Scientist: The site's most distinctive residue is a target phenylalanine that offers both its ring and its strand backbone to a partner. The target is a bacterial HTH arsR-type domain-containing protein, and the binder is a nanobody, numbered sequentially.

Target: MIDKLFGSKNAGHILLYLYHYGEAHPRGIAKGLGISLSSVQNQLGRFEDTGVVVSKLIGNVRIYFFNGKFPITKHLLEILKIIHSSMSNEDKEELFRERLRPRRPGKPVIGRGQDD

Starting nanobody: QVQLQESGGGLVQPGGSLRLSCAASGLIYEILAMGWFRQAPGKEREFVAMISYVTNKTDYADSVKGRFTISRDNGKNTVYLQMDSLKPEDTAVYYCAASTLFLLRLFPEDWVDSWGQGTQVTVSS

The two are predicted to dock like this:
């Protein structure tokens, strides 16, 4: 359904993935959606050409996120918010499985009278 | 270009409260998130709180959860940091920050597009 709205099989799901996490690198999107890395990179390139998405190099990793300087970005984000909010928790877990909660280890628990 | 101006800092007793304000001007329609960082003497600047202008979701550093509340004024593009149950450890310069990027789970210093000048908060016993 969402891919029909955005006119390509992967375009809608990539936008929803990026909306759900706020930012992402191409490998994370490819793994999360179960699609090829080259397809993700090509689609992110097209979004970047329009100005909807921008990227920044952090170390060796290129991270993509929505661009507030593009005039229609807020409107696009509101559409994605409505679509995302209409998804069941089951649908969200199927689409965003690895990214629904933080995966980083927490700090060790320290006994009374100590801070982390 | 977004310009940020903080106010509301000052001297307060432990257990007291302060409310910081940050007014944004300029290209404010590009802002997608705002937040607060702080820097204590001799320490690195650290994240305190953020609010998404898209989702209205908030996030807090663990050290301030339950004591600090970030909010915004829809009509003026102003954010507030209500700081309750203040401790000496909260003593720092507090900086307002704005991003034109949608950063739901992360508001790192490197992604901030605009900073305020900072306002001193001192909690002394």

Colleague: That residue is Phe66. Every structure and outcome here comes from computer prediction, with no binding measured.

Scientist: We begin with valine in place of the binder's Ile31 and glutamine in place of Leu32, in CDR1. Ile31 makes a backbone hydrogen bond with target Lys74; Leu32 rests against Gly68, Lys74 and Leu77. Is binding lost?

Colleague: Yes, predicted binding declines sharply, and no reliable pose emerges. Polar glutamine may suit that greasy spot poorly.

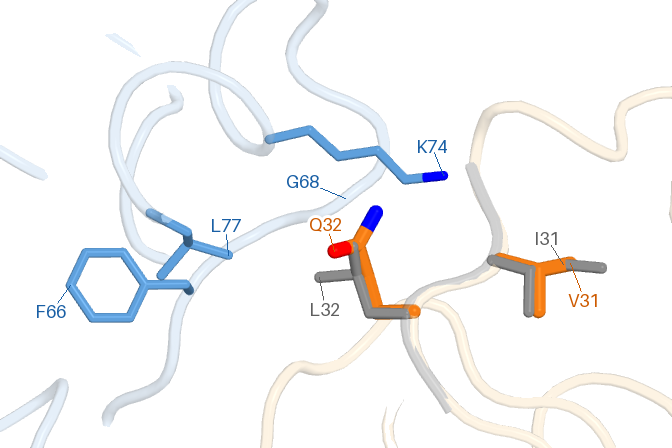
Gln32 and Val31 overlaid on the earlier pose near target Gly68, Lys74 and Leu77, with old side chains gray, new ones orange and target residues blue. In every panel, a dashed line is a polar contact in that particular model; the text follows the consensus of the predictions, so the two can differ.

Scientist: What verdict would you give lysines in place of Thr55, which touches target Tyr19, and Thr100, which pairs backbones with target Gly68 and touches Lys69?

Colleague: Very unfavourable in the prediction, with no settled pose. A long cation beside target Lys69 could be repelled.

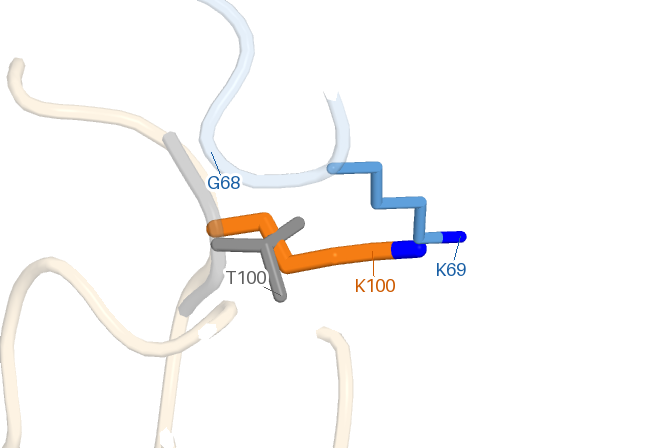
Lys100 overlaid near target Gly68 and Lys69.

Scientist: Now isoleucine in place of Val54, tyrosine in place of Phe102 and leucine in place of Trp111. Val54 meets target Leu77 and Lys81. Phe102 pairs backbones with target Phe66, nestling among Tyr19, Gly22 and Leu77. Trp111 covers target Lys56, Ile58 and Phe65. Better, or not?

Colleague: Not. It's predicted to be far worse, without a dependable pose. Leucine may be too small to replace tryptophan's broad face.

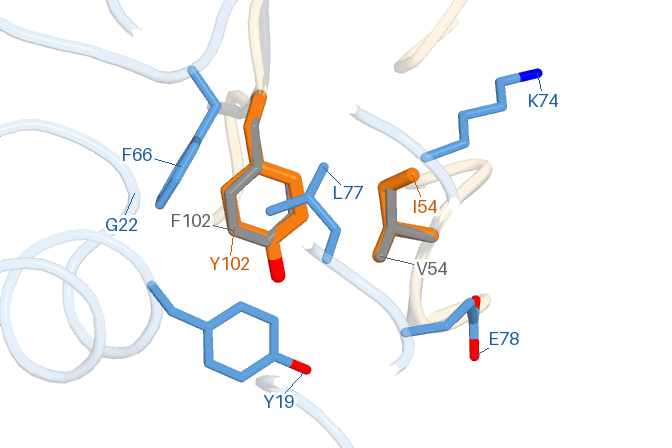
Tyr102 and Ile54 overlaid near target Tyr19, Phe66 and Leu77.

Scientist: Take tyrosine in place of Ile31, target Lys74's partner, and proline in place of Leu104, which touches target Gly22. Better, worse or the same?

Colleague: Much worse, as modelled, and the placement is uncertain. Proline might distort CDR3, or tyrosine crowd CDR1.

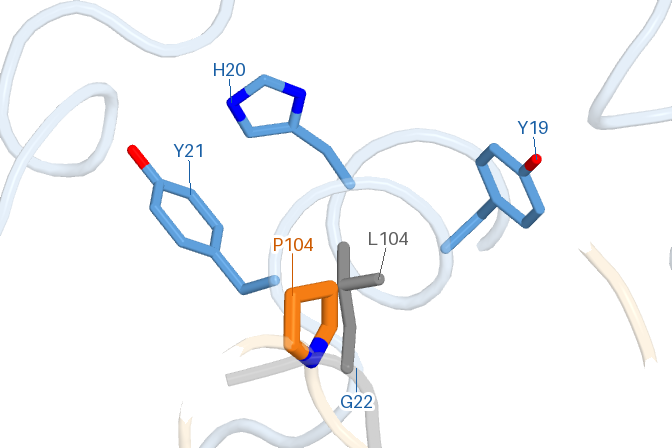
Pro104 overlaid near target Tyr21 and Gly22.

Scientist: Consider glutamine in place of Tyr29, serine in place of Glu30 and histidine in place of Leu32. Tyr29 has a backbone bond with target Lys74, Glu30 touches Gly68 and Lys69, and Leu32 reaches Leu77. Does that raise, lower or preserve binding?

Colleague: It lowers predicted binding greatly, leaving no credible pose. Again a polar residue replaces Leu32, a plausible shared cause.

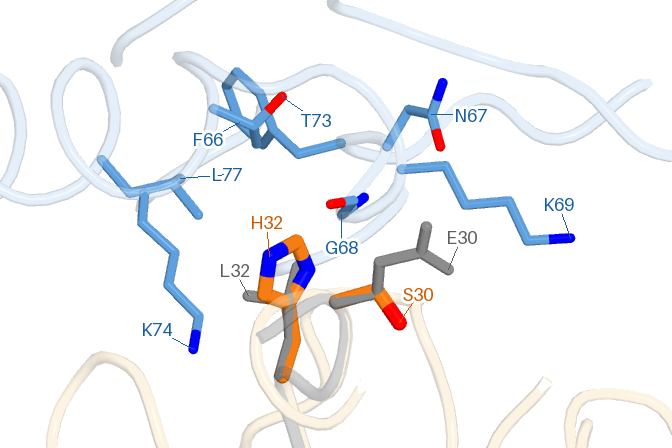
His32 and Ser30 overlaid near target Gly68, Lys69 and Leu77.

Scientist: Say we put tryptophan in place of Tyr29, by target Lys74, aspartate in place of Asn56, which has no steady contact, and tyrosine in place of Phe102, against target Phe66. Gain, loss or no real change?

Colleague: A predicted gain, making this the incumbent, our best so far. Trp29 keeps the backbone bond and Asp56 stays free. Tyr102 keeps the ring's contacts and adds a hydrogen bond to target Tyr19's backbone, which probably helps, though three mutations share the credit.

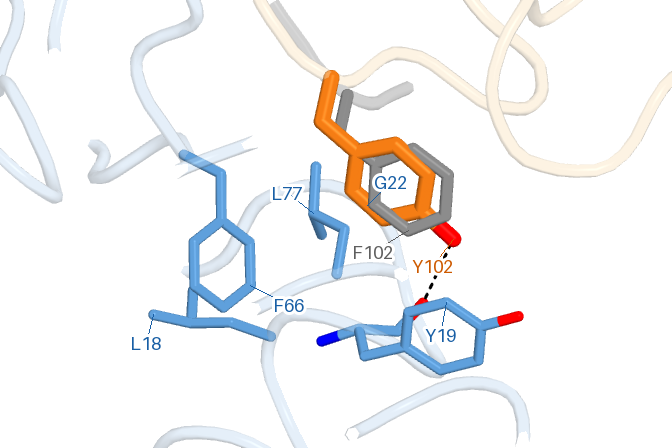
Tyr102 among target Tyr19, Gly22, Phe66 and Leu77.

Scientist: Is binding lost with leucine in place of Val54, on target Leu77 and Lys81, and arginine in place of Pro108, which lacks a steady contact?

Colleague: No, the prediction shows a gain, and both carry forward. Leu54 lies against target Leu77, Glu78 and Lys81, and Arg108 reaches Ile58. Binder Tyr53 now touches target Lys74 and hydrogen-bonds to Glu78. The wider coverage may outweigh losing the Tyr102 bond to Tyr19.

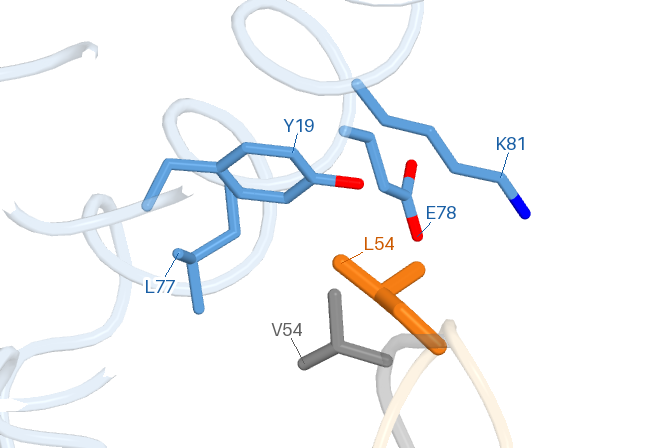
Leu54 beside target Leu77, Glu78 and Lys81.

Scientist: What's your verdict on tryptophan in place of Tyr53, lysine in place of Arg105 and methionine in place of Asp113? Tyr53 holds target Lys74 and Glu78, Arg105 grazes Tyr21, and Asp113 has no steady partner.

Colleague: Unfavourable; computed binding drops steeply. Trp53 keeps target Lys74 but loses the Glu78 bond, Lys105 loses touch, and Met113 only brushes Lys69. The missing polar contact may contribute.

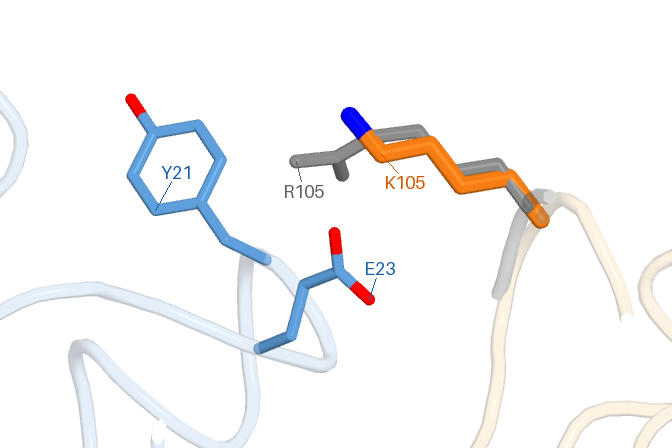
Lys105 near target Tyr21 and Glu23.

Scientist: Is binding better with isoleucine in place of Leu54, on target Leu77, Glu78 and Lys81, and asparagine in place of Leu106, which touches nothing steadily?

Colleague: Better, yes, by prediction, and this becomes the incumbent. Ile54 sits on target Leu77 and regains the backbone bond with Lys81; Asn106 stays free. Tyr53's contacts go, while Tyr102's bond to target Tyr19 returns. Perhaps isoleucine combines valine's branched shape with useful bulk.

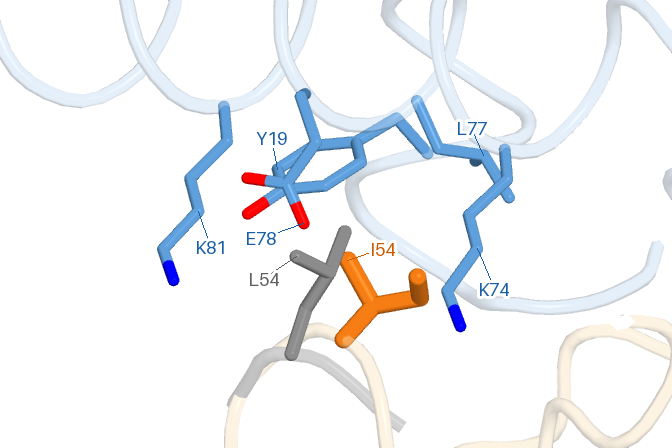
Ile54 beside target Leu77 and Lys81.

Scientist: How does the incumbent compare with arginine in place of Glu30, on target Lys69, and valine in place of Leu104, on target Tyr21 and Gly22?

Colleague: They're predicted to be about the same, so the incumbent stays. Arg30 touches target Gly68 and Lys69, Val104 keeps leucine's contacts, and Trp29 gains Lys69 and Pro71. Glutamate's charge seems dispensable.

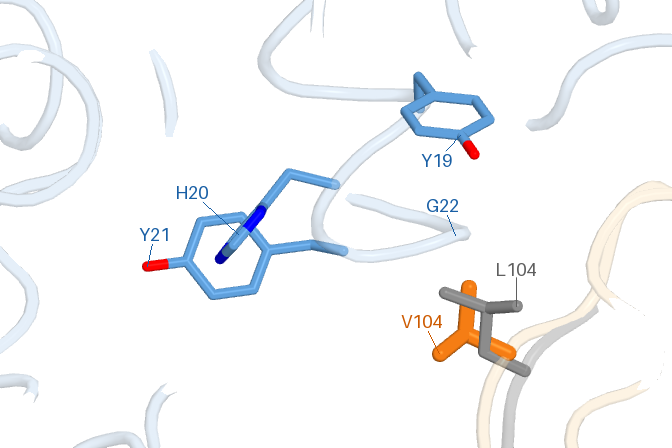
Val104 beside target Tyr21 and Gly22.

Scientist: Consider tyrosines in place of Thr100, paired with target Gly68, and Asp113, which skims target Lys69. What happens to binding?

Colleague: It falls a long way in the prediction. Tyr100 gives up target Gly68 and Lys69 for Phe65, and Tyr113 has no steady contact, though Trp29 gains Lys69 and Pro71. The ring at 100 is probably too bulky for the backbone pairing.

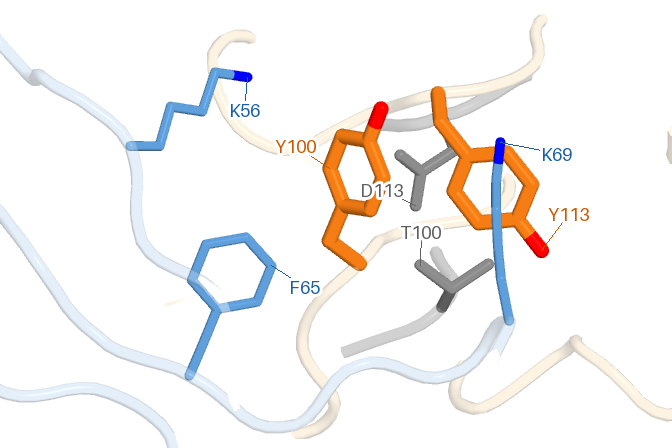
Tyr100 and Tyr113 near target Lys56, Phe65 and Lys69, with the old binder overlaid.

Scientist: Say we put proline in place of Leu32, arginine in place of Leu103 and tyrosine in place of Leu104. These leucines touch target Leu77, Phe65 and Tyr21 respectively. Gain or loss?

Colleague: A large predicted loss, with no trustworthy pose. Three hydrophobic contacts change together, so blame is hard to assign.

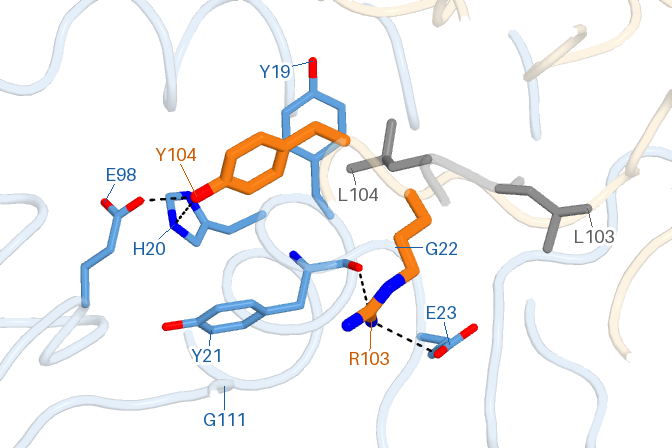
Tyr104 and Arg103 near target Tyr21, Gly22 and Glu23.

Scientist: Is binding lost with lysine in place of Trp29, now just brushing target Lys74, and asparagine in place of Tyr102, lodged between target Tyr19 and Phe66?

Colleague: Yes, modelled binding declines drastically and the docking is unresolved. Asparagine likely cannot fill the ring's space.

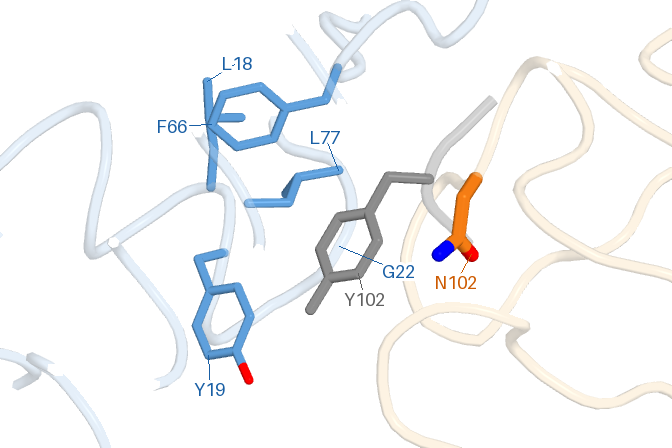
Asn102 overlaid near target Tyr19, Phe66 and Leu77.

Scientist: Your verdict on serine in place of Thr55, against target Tyr19, and alanine in place of Asp113, at the edge of target Lys69?

Colleague: Neutral; predicted binding is about flat and the incumbent remains. Ser55 only grazes target Tyr19, Ala113 loses contact, and Tyr102 drops its Tyr19 bond. Ile54 gains packing on target Glu78 and Lys81, possibly compensating.

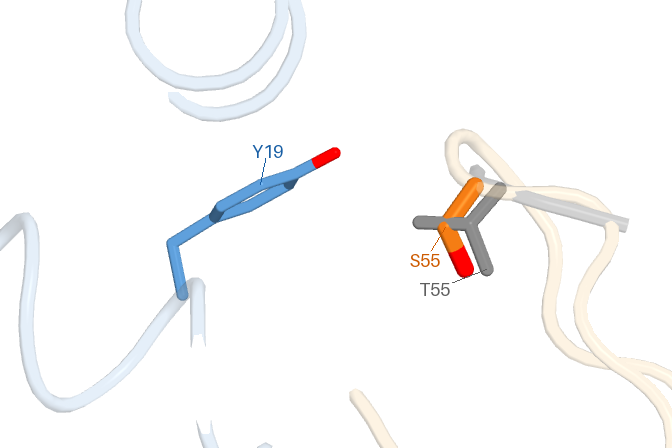
Ser55 beside target Tyr19.

Scientist: Is binding better with valines in place of Thr100, on target Gly68 and Lys69, and Arg105, now hydrogen-bonded to target Tyr21's backbone?

Colleague: No, it's predicted to be worse. Val100 keeps threonine's contacts, but Val105 has none, and Leu104 slips off target Tyr21. That points toward losing arginine, without isolating it.

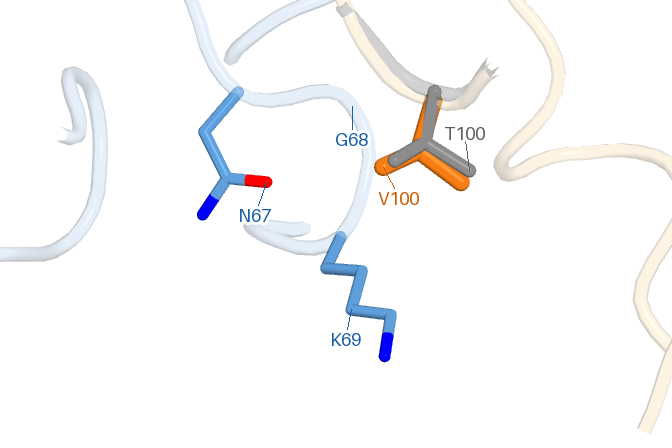
Val100 beside target Gly68 and Lys69.

Scientist: Take arginine in place of Tyr102, asparagine in place of Leu104 and alanine in place of Trp111, residues that cover target Phe66, Tyr21 and Phe65 respectively. Better, worse or the same?

Colleague: Far worse by prediction, with no convincing pose. Removing two rings and a leucine presumably strips away much of the hydrophobic interface.

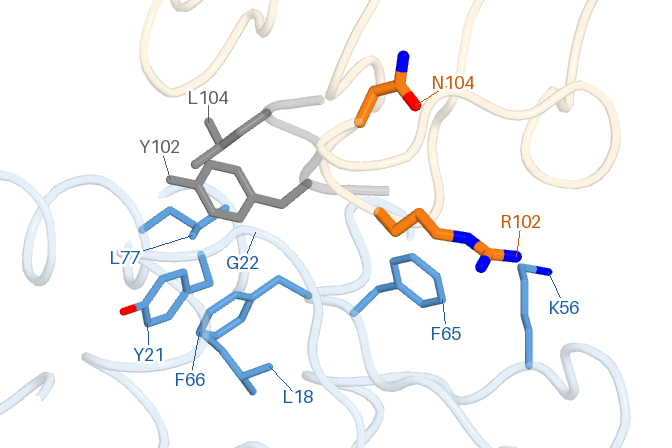
Arg102 and Asn104 overlaid near target Tyr21, Gly22 and Phe66.

Scientist: Consider arginine in place of Thr100, leucine in place of Tyr102 and valine in place of Leu103, which meet target Gly68, Phe66 and Phe65 respectively. Is binding raised, lowered or preserved?

Colleague: Greatly lowered, as computed. Arg100 keeps threonine's contacts. Leu102 holds target Phe66 but loses Tyr19, Gly22 and Leu77, while Val103 only skims Glu23 and Phe65. Both backbone pairings survive, suggesting they are insufficient without side-chain packing.

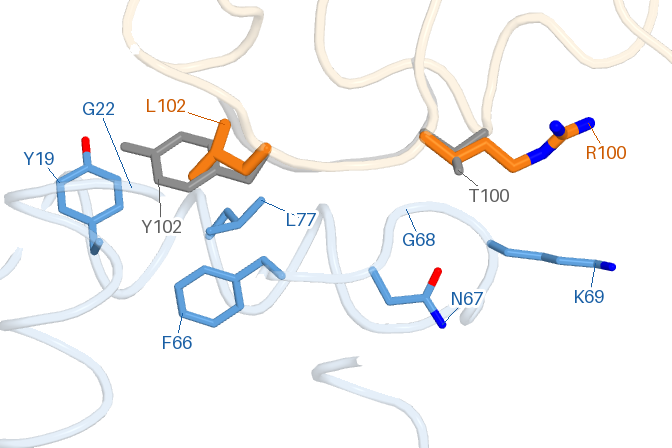
Leu102 and Arg100 near target Tyr19, Phe66, Gly68 and Lys69.

Scientist: Which design is best overall?

Colleague: The round nine incumbent, carrying Trp29, Ile54, Asp56, Tyr102, Asn106 and Arg108. It has a confidently modelled interface and is predicted to bind far better than the start.

Final nanobody: QVQLQESGGGLVQPGGSLRLSCAASGLIWEILAMGWFRQAPGKEREFVAMISYITDKTDYADSVKGRFTISRDNGKNTVYLQMDSLKPEDTAVYYCAASTLYLLRNFREDWVDSWGQGTQVTVSS

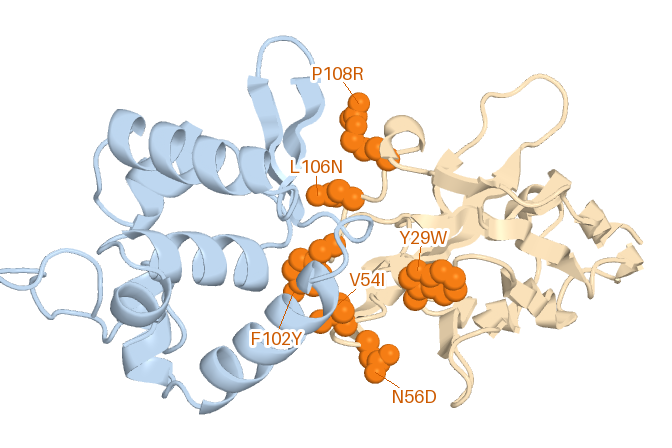
The final complex, with the target pale blue, the binder pale orange and side chains that differ from the start as orange spheres.

Scientist: So what does this target want from a binder?

Colleague: The predictions favour a CDR3 that pairs backbones with target Phe66 and Gly68. Binder position 102 wants an aromatic ring, preferably tyrosine reaching target Tyr19's backbone, and position 100 a compact residue like threonine. Keep Trp111 over target Lys56, Ile58 and Phe65. Its replacement is the main suspect in round three, since the other two mutations appear in the best design.

Binder Leu32 and Ile54 supply aliphatic cover for target Leu77, Leu101 and Leu103 cover Phe65, and leucine or valine at 104 and Arg105 meet Tyr21. Positions 30 and 113 look more forgiving. Avoid polar residues or proline at 32, bulk at 100, and losing the rings at 102 or 111. Every round combines mutations, so these single-position preferences remain inferences.